An arginine in a surface loop gives this site its character. Its long, positively charged side chain invites an acidic partner, and a lysine and a glycine follow it directly in the chain. Beyond that loop lies a helix with small alanines and an asparagine. Another helix supplies a lysine, a leucine and a serine. A good binder therefore has to satisfy charge, polarity and greasy surface together.

The target is an acetyltransferase (GNAT) family protein from Bacillaceae, a family whose members transfer acetyl groups from acetyl-CoA.

Target sequence: MEVEVIKGSEEQIDQISDLFNQYRIFYEQQSDLEGATAFIDERLKNKDSVIFLAVNKDRTEAYGFTQLYPSYSSVSMRKIWVLNDLYVTKASRRKGVAQALIAKANTLACETGAKGLALETGENNIHAQKLYESLGFEKEQGIYHYFLTV

The binder is a 93-residue miniprotein.

Starting binder sequence: QNSYNEQVTFYHKGVPYIMSRGHLEKLASSESKEELAELLEDYFDGDEGFEEDDEEWQEIFEEFLESVRSGSQTPEEAVENLLESVLDKLESQ

Here is the predicted structure of the unmutated complex.
């Protein structure tokens, strides 16, 4: 298995949407490929996100993806990238795919002059925490996150 | 500046990979195959572990520990070679 990381576009819509549907199922959502495709299509058309896709050399097989949303730190007056989605197929796990995707996201952050990358992971997801810390992420403390349904 | 969370970049077949300075230093100061395997499991996000009886894993780990102990490579060079060998084996499985 050889890995390339490419920037996702409409050309890869089917591969990205399939992975995004799998990602949602992994987070206990019902399968909804039509909804996944419409959501990804809107992100790409509006340029609301940056998607990286891990593929083989001829791009016939996709191993995983990450999706980043732009944001800002107002206090720092700097851009940040939110690494919102990261998913690697079961068959491709433990082969460096996630690390390659995050390395590409890091390059994006550097090239755009961003302050860095932000992400959230579950308190009980010990393996993801170990991975992120081994890459240099620092765990934030002392903040409550609030949500208002409208 | 060599802060614990500073990123170090490695390349495998032209693909960049990052690791924190702190994790690199833990790998380079490993004294046993068991410690090395645990740090690699943390980095590769796996709970399957590395097979103790797999001769190829044993050779990879022994070669790394010897290179660090002998001082024949810098920590960064040794970890780069380790990651190259580990990724080659993982990709072949």

The arginine is R94, followed by K95 and G96. In the starting model, binder E48 formed a salt bridge with R94. On strand 2, binder Y17 lay against G96, Q99 and A100, while I18 reached A103, N106 and L135. S20, on the same strand, hydrogen-bonded to S134. Binder Y43 covered Q99, S134 and L135, and N5 met G136 and E138.

All of this is computed, not measured: the structures are predictions, and each outcome is a score of the predicted interface. Every design below was compared with the best one so far, the parent sequence.

## Design 1: D47T + E91Y

Predicted affinity after D47T + E91Y stood level with that of the parent sequence, which stayed unchanged.

D47, in a binder loop, had only grazed target H127, and T47 only grazed R94. The larger change was at position 91, in the binder's last helix. E91 had skimmed M1 and K95. Y91 lay against M1, V3 and K95, paired backbone to backbone with M1, and used its side chain to hydrogen-bond to the backbone of K95. Elsewhere, G49 lost its backbone hydrogen bond to R94 and I18 lost N106. Those losses may have offset the new contacts.

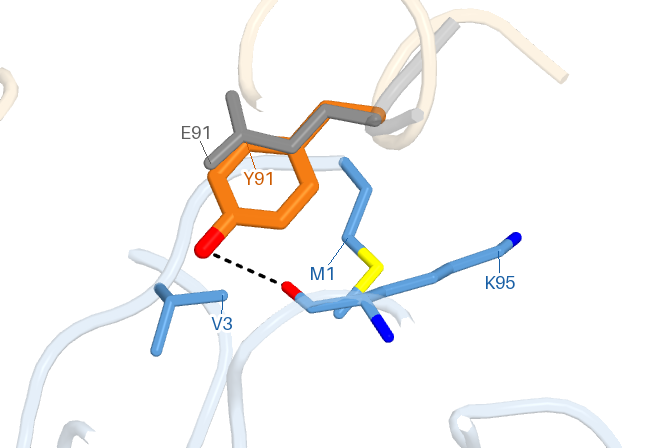
Close-up of E91Y near target residues M1, V3 and K95, with the old side chain in gray, the new one in orange and the target in blue. Dashes in these pictures mark polar contacts in a single prediction; the description keeps to bonds found in a majority of the models.

## Design 2: S20L + G46A

Summary for S20L + G46A: a large setback, as predicted. The parent sequence stayed as it was.

S20 had made two kinds of hydrogen bond to target S134, one between backbones and one from its side chain to the S134 backbone. G46, in a loop, had only brushed R94 and H127. With both substitutions, the model no longer placed the binder reliably, so there are no new contacts to interpret. Leucine cannot form the side-chain hydrogen bond that serine made, which may have contributed, but the pair does not show which substitution did the damage.

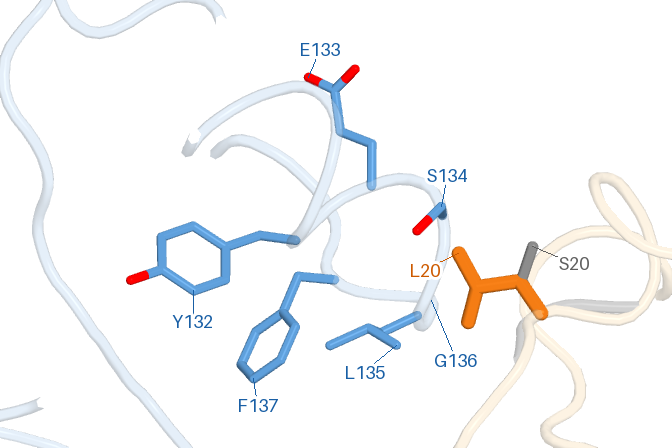
Close-up of S20L, with the variant laid onto the earlier design's pose, near target residues Y132, E133, S134, L135, G136 and F137.

## Design 3: Y17F + S20P

Should Y17F + S20P be adopted, the target would be held far more weakly, according to the prediction. Neither substitution was kept.

Y17 had rested on target G96, Q99 and A100, and S20 had bonded to S134. Once again the predicted placement fell apart. Phenylalanine keeps tyrosine's aromatic ring and loses only the hydroxyl. Proline is the more drastic change, since it lacks the backbone N–H that other residues have, and the parent relied on a backbone pairing here. That makes S20P the likelier culprit, though the two were never separated.

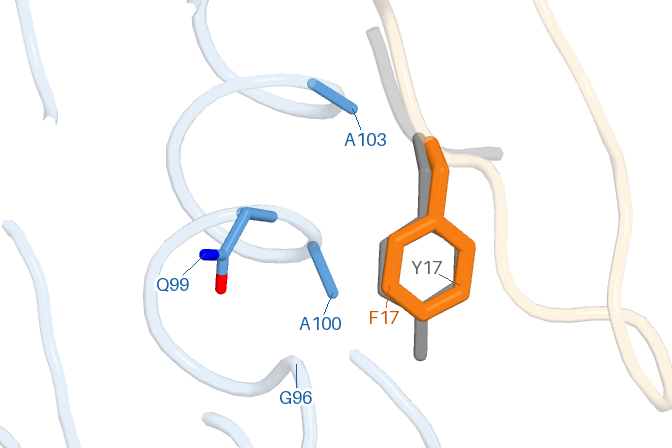
Close-up of Y17F near target residues G96, Q99, A100 and A103.

## Design 4: I18F + S20A

For binding to the target, I18F + S20A was beneficial, by prediction. Both substitutions were carried forward into a new parent sequence.

I18 had touched target A103, N106 and L135. F18 kept all three and added I102. At position 20, alanine gave up the side-chain hydrogen bond to S134 but retained the backbone pairing and gained contact with L135. A larger aromatic side chain probably suits the mostly apolar surface around position 18, while a small alanine leaves the neighboring backbone pairing intact. How much each contributed remains open.

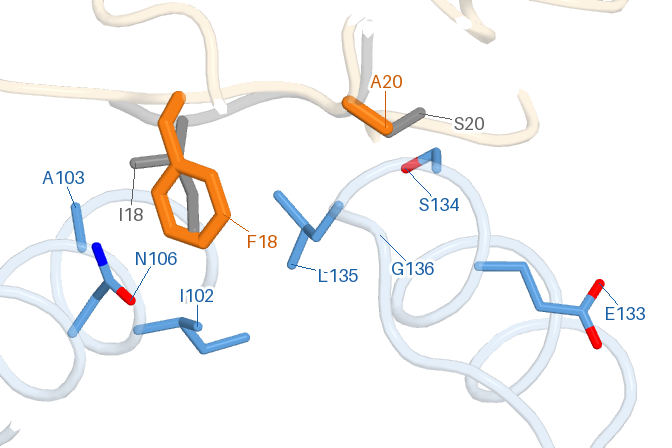
Close-up of I18F and S20A near target residues I102, A103, N106, E133, S134, L135 and G136.

## Design 5: Q7N + G46A

Predicted affinity after Q7N + G46A stood far below that of the parent sequence, and both substitutions were dropped.

In this parent, Q7 on strand 1 hydrogen-bonded to target N106, and the backbone of G46 hydrogen-bonded to H127. N7 only grazed L135, and A46 only grazed R94, so both bonds disappeared. Nearby, D42 lost its backbone pairing with L131, and D45 lost its contact with the same residue. Asparagine is one carbon shorter than glutamine, which may explain why it no longer reached N106. The share owed to G46A cannot be separated out.

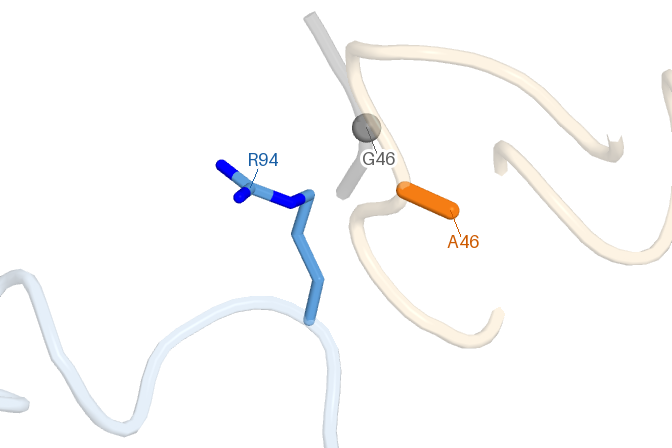
Close-up of G46A near target residue R94.

## Design 6: Y17H + D47S

Summary for Y17H + D47S: a predicted setback, so the parent sequence stood.

Y17 had covered target G96, Q99 and A100. H17 kept Q99 and A100 but let go of G96. In the loop, D47 had rested against H127, whereas S47 merely grazed it and R94. Histidine's ring is smaller and more polar than tyrosine's, so it may cover this surface less well. The weakened contact at position 47 could also have played a part.

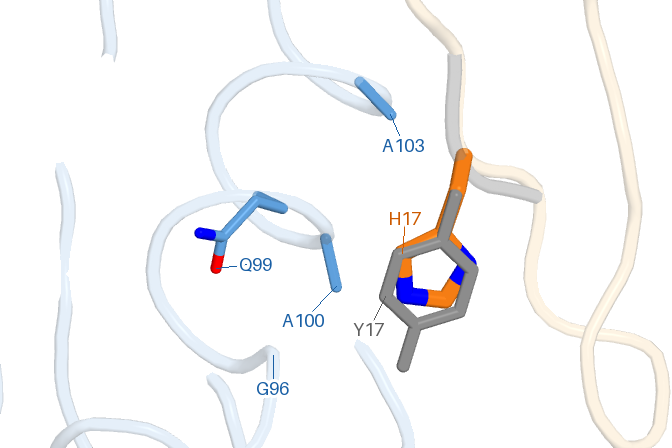
Close-up of Y17H near target residues G96, Q99, A100 and A103.

## Design 7: A20S + E48P

Should A20S + E48P be adopted, the target would be held equally tightly, the model predicted. The parent kept A20 and E48.

S20 recovered its side-chain hydrogen bond to the backbone of target S134 and kept the backbone pairing, but gave up A20's contact with L135. In the loop, E48 had bonded to R94 through its backbone, and P48 only skimmed that arginine. Other changes ran both ways: binder K13 formed a salt bridge with E2, while Q93 lost its backbone bond to K95. Serine and alanine may simply be close substitutes here, one offering polarity and the other apolar contact.

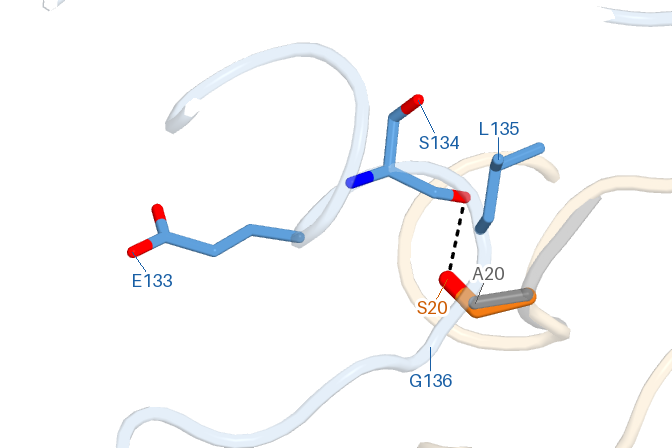
Close-up of A20S near target residues E133, S134, L135 and G136.

## Design 8: Y4K + E91R

For binding to the target, Y4K + E91R was predicted to be beneficial, and both substitutions joined the parent sequence.

Position 4, in a loop near the start of the binder, had no steady target contact before or after. Position 91 changed more visibly. E91 had only skimmed target M1 and K95. R91 paired with M1 through the backbone, lay against M1 and V3, and hydrogen-bonded from its side chain to the backbone of K95. Arginine's long, polar side chain plausibly helps it make that last bond. Some contacts were lost, including Y17 with G96 and Y43 with S134, so the improvement did not depend on keeping every earlier touch. Any contribution from Y4K is unresolved.

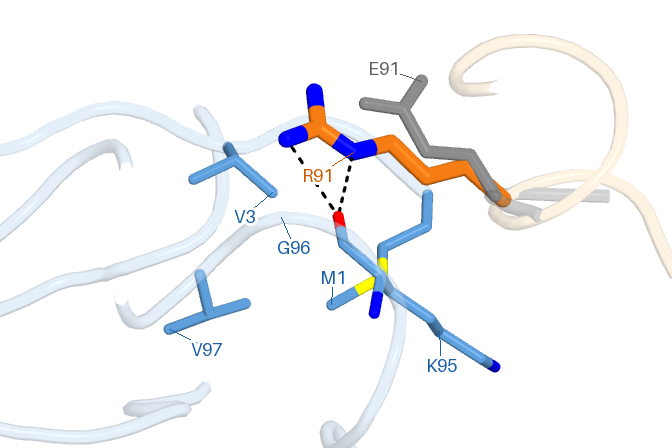
Close-up of E91R near target residues M1, V3, K95, G96 and V97.

## Design 9: P16A + S29A

Predicted affinity after P16A + S29A stood far below that of the parent sequence, which was left unchanged.

P16, on strand 2, had only brushed target A100 and A103. S29, on the binder's first helix, had no steady contact at all. Yet the predicted placement was lost. So large a drop is not explained by the contacts, and the pair leaves its source uncertain.

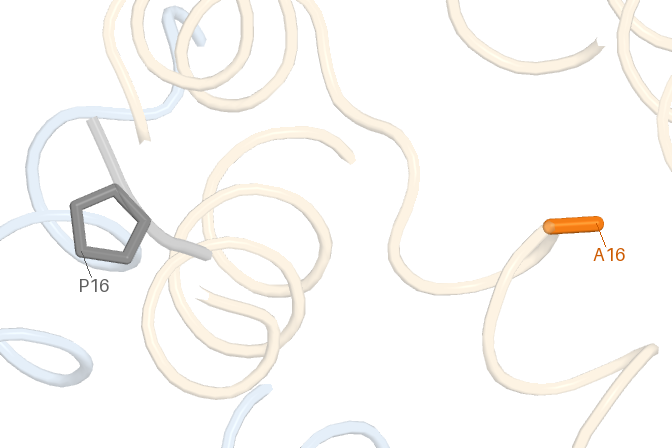
Close-up of P16A, with the variant laid onto the earlier design's pose and no target residue close enough to be drawn.

## Design 10: S3K + V79G

Summary for S3K + V79G: a neutral change, as predicted. The parent sequence stayed in place.

S3 lies in the opening loop and V79 in the last helix. Neither met the target steadily, and neither did K3 or G79. Y43 regained contact with target S134, but that brought no clear predicted benefit. With both sites away from the interface, a level result is unsurprising.

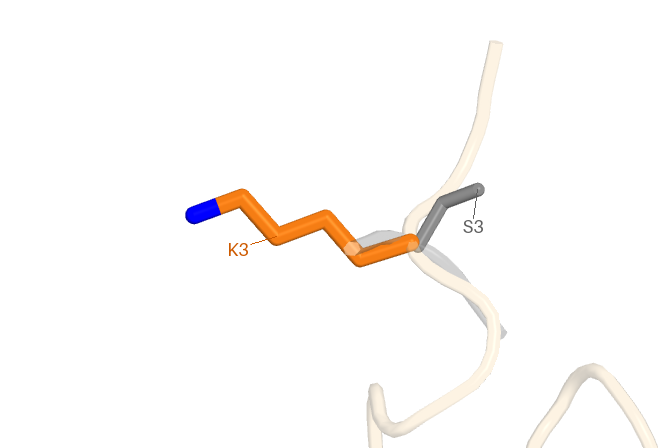
Close-up of S3K, with no target residue close enough to be drawn.

## Design 11: P16A + H23T

Should P16A + H23T be adopted, the target would be held equally tightly, by prediction. Neither substitution was carried forward.

A16 brushed the same two target alanines, A100 and A103, as P16 had. On the first helix, H23 had rested against target S134. T23 kept that contact and added a side-chain hydrogen bond to the S134 backbone. Threonine's hydroxyl probably compensates for the lost histidine ring.

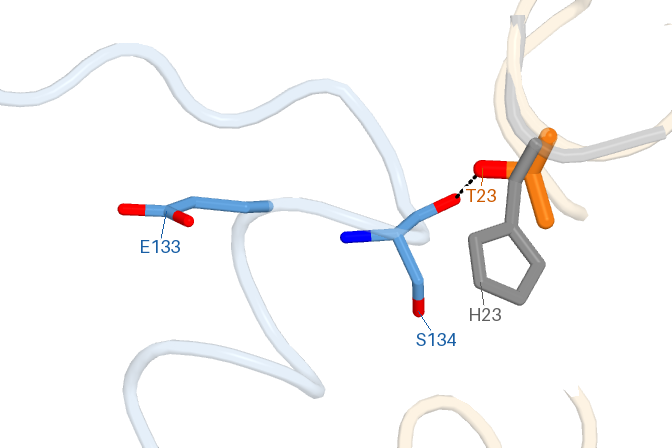
Close-up of H23T near target residues E133 and S134.

## Design 12: P16A + S67A

For binding to the target, P16A + S67A was predicted to be severely harmful, and the parent sequence remained.

P16 had made only glancing contact with target A100 and A103, and S67, on helix 3, had none. With both changed, the model could not settle on a reliable placement. A16 had kept its light touch when paired with H23T, so P16A alone is a poor explanation. The contacts do not say whether S67A, the combination or an unstable prediction was responsible.

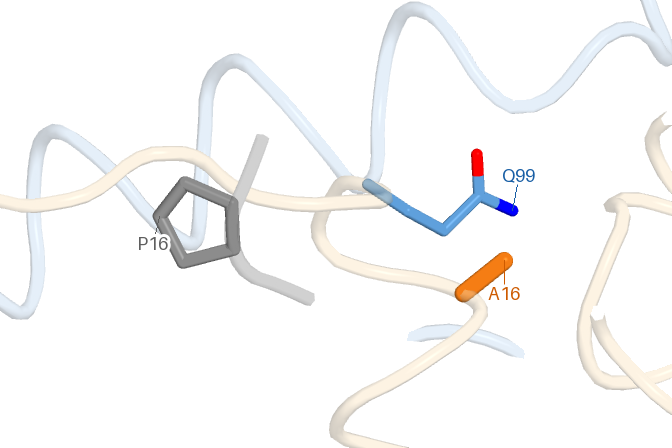
Close-up of P16A, with the variant laid onto the earlier design's pose, near target residue Q99.

## Design 13: Y11E + P16A

Predicted affinity after Y11E + P16A stood level with that of the parent sequence, so neither substitution was adopted.

Y11, on strand 1, had no steady target contact, and E11 had none either. A16 again brushed target A100 and A103, just as P16 had. Farther away, L90 gained a backbone hydrogen bond to K95, while F50 lost its contact with R94. These shifts may have roughly cancelled.

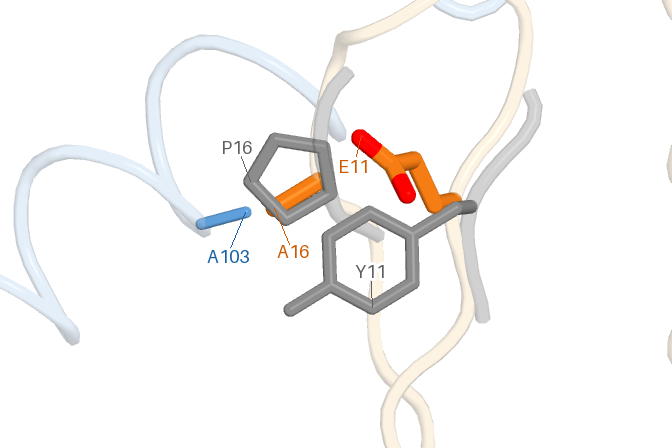
Close-up of P16A and Y11E near target residue A103.

## Design 14: P16A + E63N

Summary for P16A + E63N: a large predicted setback. The parent sequence was retained.

P16 was the same light toucher of target A100 and A103, and E63, on helix 3, did not meet the target. The confident placement vanished with the pair. E63N removes a negative charge, but no contact links that charge to the target, so the cause stays unexplained.

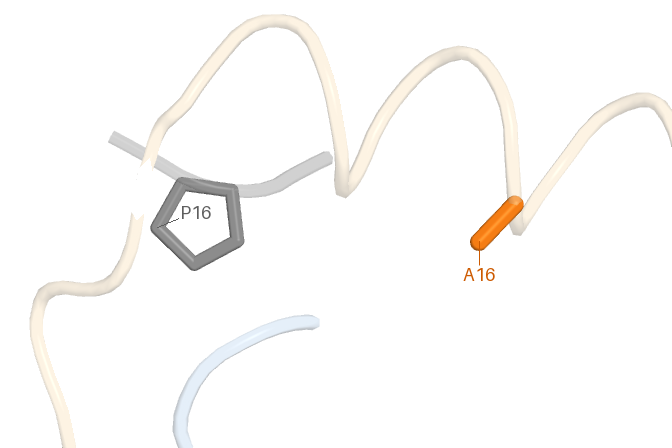
Close-up of P16A, with the variant laid onto the earlier design's pose and no target residue close enough to be drawn.

## Design 15: P16K + D42N

Should P16K + D42N be adopted, the target would be held equally tightly, the prediction suggested. P16 and D42 stayed in the parent.

K16 exchanged P16's light touches for a hydrogen bond to target T107. On helix 2, N42 kept both of D42's interactions, resting against K130 and pairing through its backbone with L131. Losing the negative charge beside a lysine might have been expected to hurt, but the retained contacts offer a plausible reason that it did not.

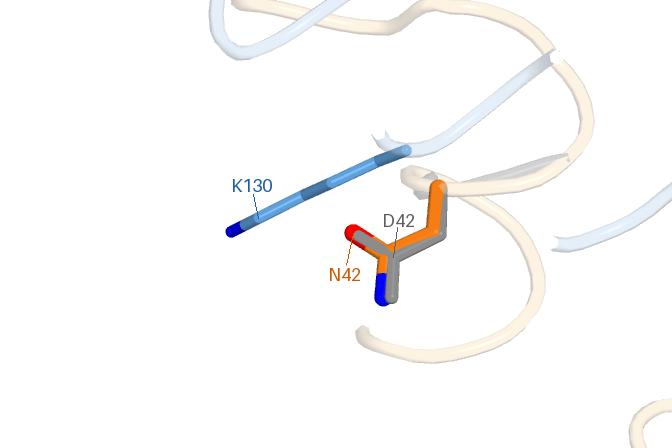
Close-up of D42N near target residue K130.

## Design 16: H23D + F50Y

For binding to the target, H23D + F50Y was harmful, by prediction, and the parent sequence was kept.

D23 still touched target S134, as H23 had. F50, in a loop, had lain against R94, but Y50 made no steady contact. The disruption spread further: G46 lost its backbone bond to H127, D47 lost contact with that histidine, and A20 lost L135. This wider loosening is a more likely explanation than the loss at position 50 alone, because Y11E + P16A also lost the F50 contact and still ranked level. Neither substitution can be blamed individually.

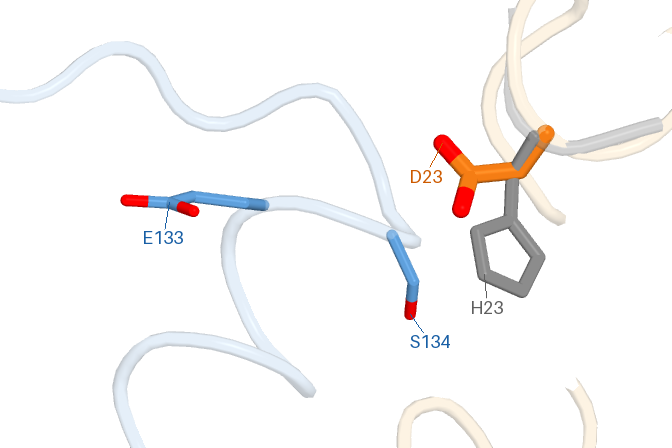
Close-up of H23D near target residues E133 and S134.

## Design 17: E52V + E66S

Predicted affinity after E52V + E66S stood level with that of the parent sequence, which again stayed unchanged.

E52, in a loop, and E66, on helix 3, had no steady target contact, and neither did their replacements. Y17 regained target G96 and L90 gained a backbone bond to K95, while F50 lost R94. Removing two negative charges away from the interface apparently mattered little.

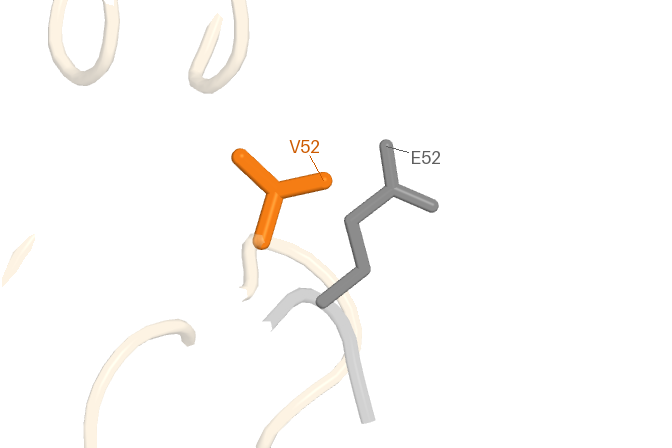
Close-up of E52V, with no target residue close enough to be drawn.

## The best design

The overall best was the parent sequence set by Design 8. It carries Y4K, I18F, S20A and E91R, and is predicted to bind better than the starting design.

Final binder sequence: QNSKNEQVTFYHKGVPYFMARGHLEKLASSESKEELAELLEDYFDGDEGFEEDDEEWQEIFEEFLESVRSGSQTPEEAVENLLESVLDKLRSQ

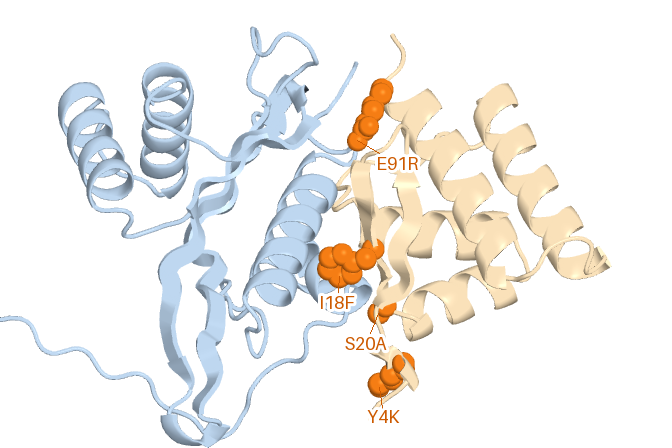
The whole final complex, with the target in pale blue, the binder in pale orange and the side chains that differ from the start as orange spheres.

## What this target wants from a binder

The predictions favor a binder whose strand 2 lies along the target's helices. Position 18 appears to want a large apolar side chain: phenylalanine reached I102, A103, N106 and L135, and arrived in an improving pair. Next to it, position 17 seems to favor tyrosine against Q99 and A100. Histidine did worse and phenylalanine came with a collapse, though each had a partner. Position 20 seems to want a small residue that preserves the backbone pairing with S134. Alanine and serine both fit, while the pairs containing leucine or proline failed badly.

At the other edge, position 91 favors a long polar side chain near M1, V3 and K95. Arginine came with an improvement and tyrosine with a level result. Q7 and G46 are best left alone, since changing them together cost both of their hydrogen bonds and much of the predicted affinity. Around R94 and K130, negative charge looks helpful but not essential, as the level results for the E48P and D42N pairs suggest. N5, Y43, F44, D45 and L90 also hold the predicted interface, but were never varied, so their tolerance is unknown.

Finally, distance from the target is no guarantee of safety. P16A was tolerated beside H23T or Y11E, yet the predicted placement collapsed when it was paired with S29A, S67A or E63N, none of which touches the target. Changes at those positions deserve caution, and testing one at a time.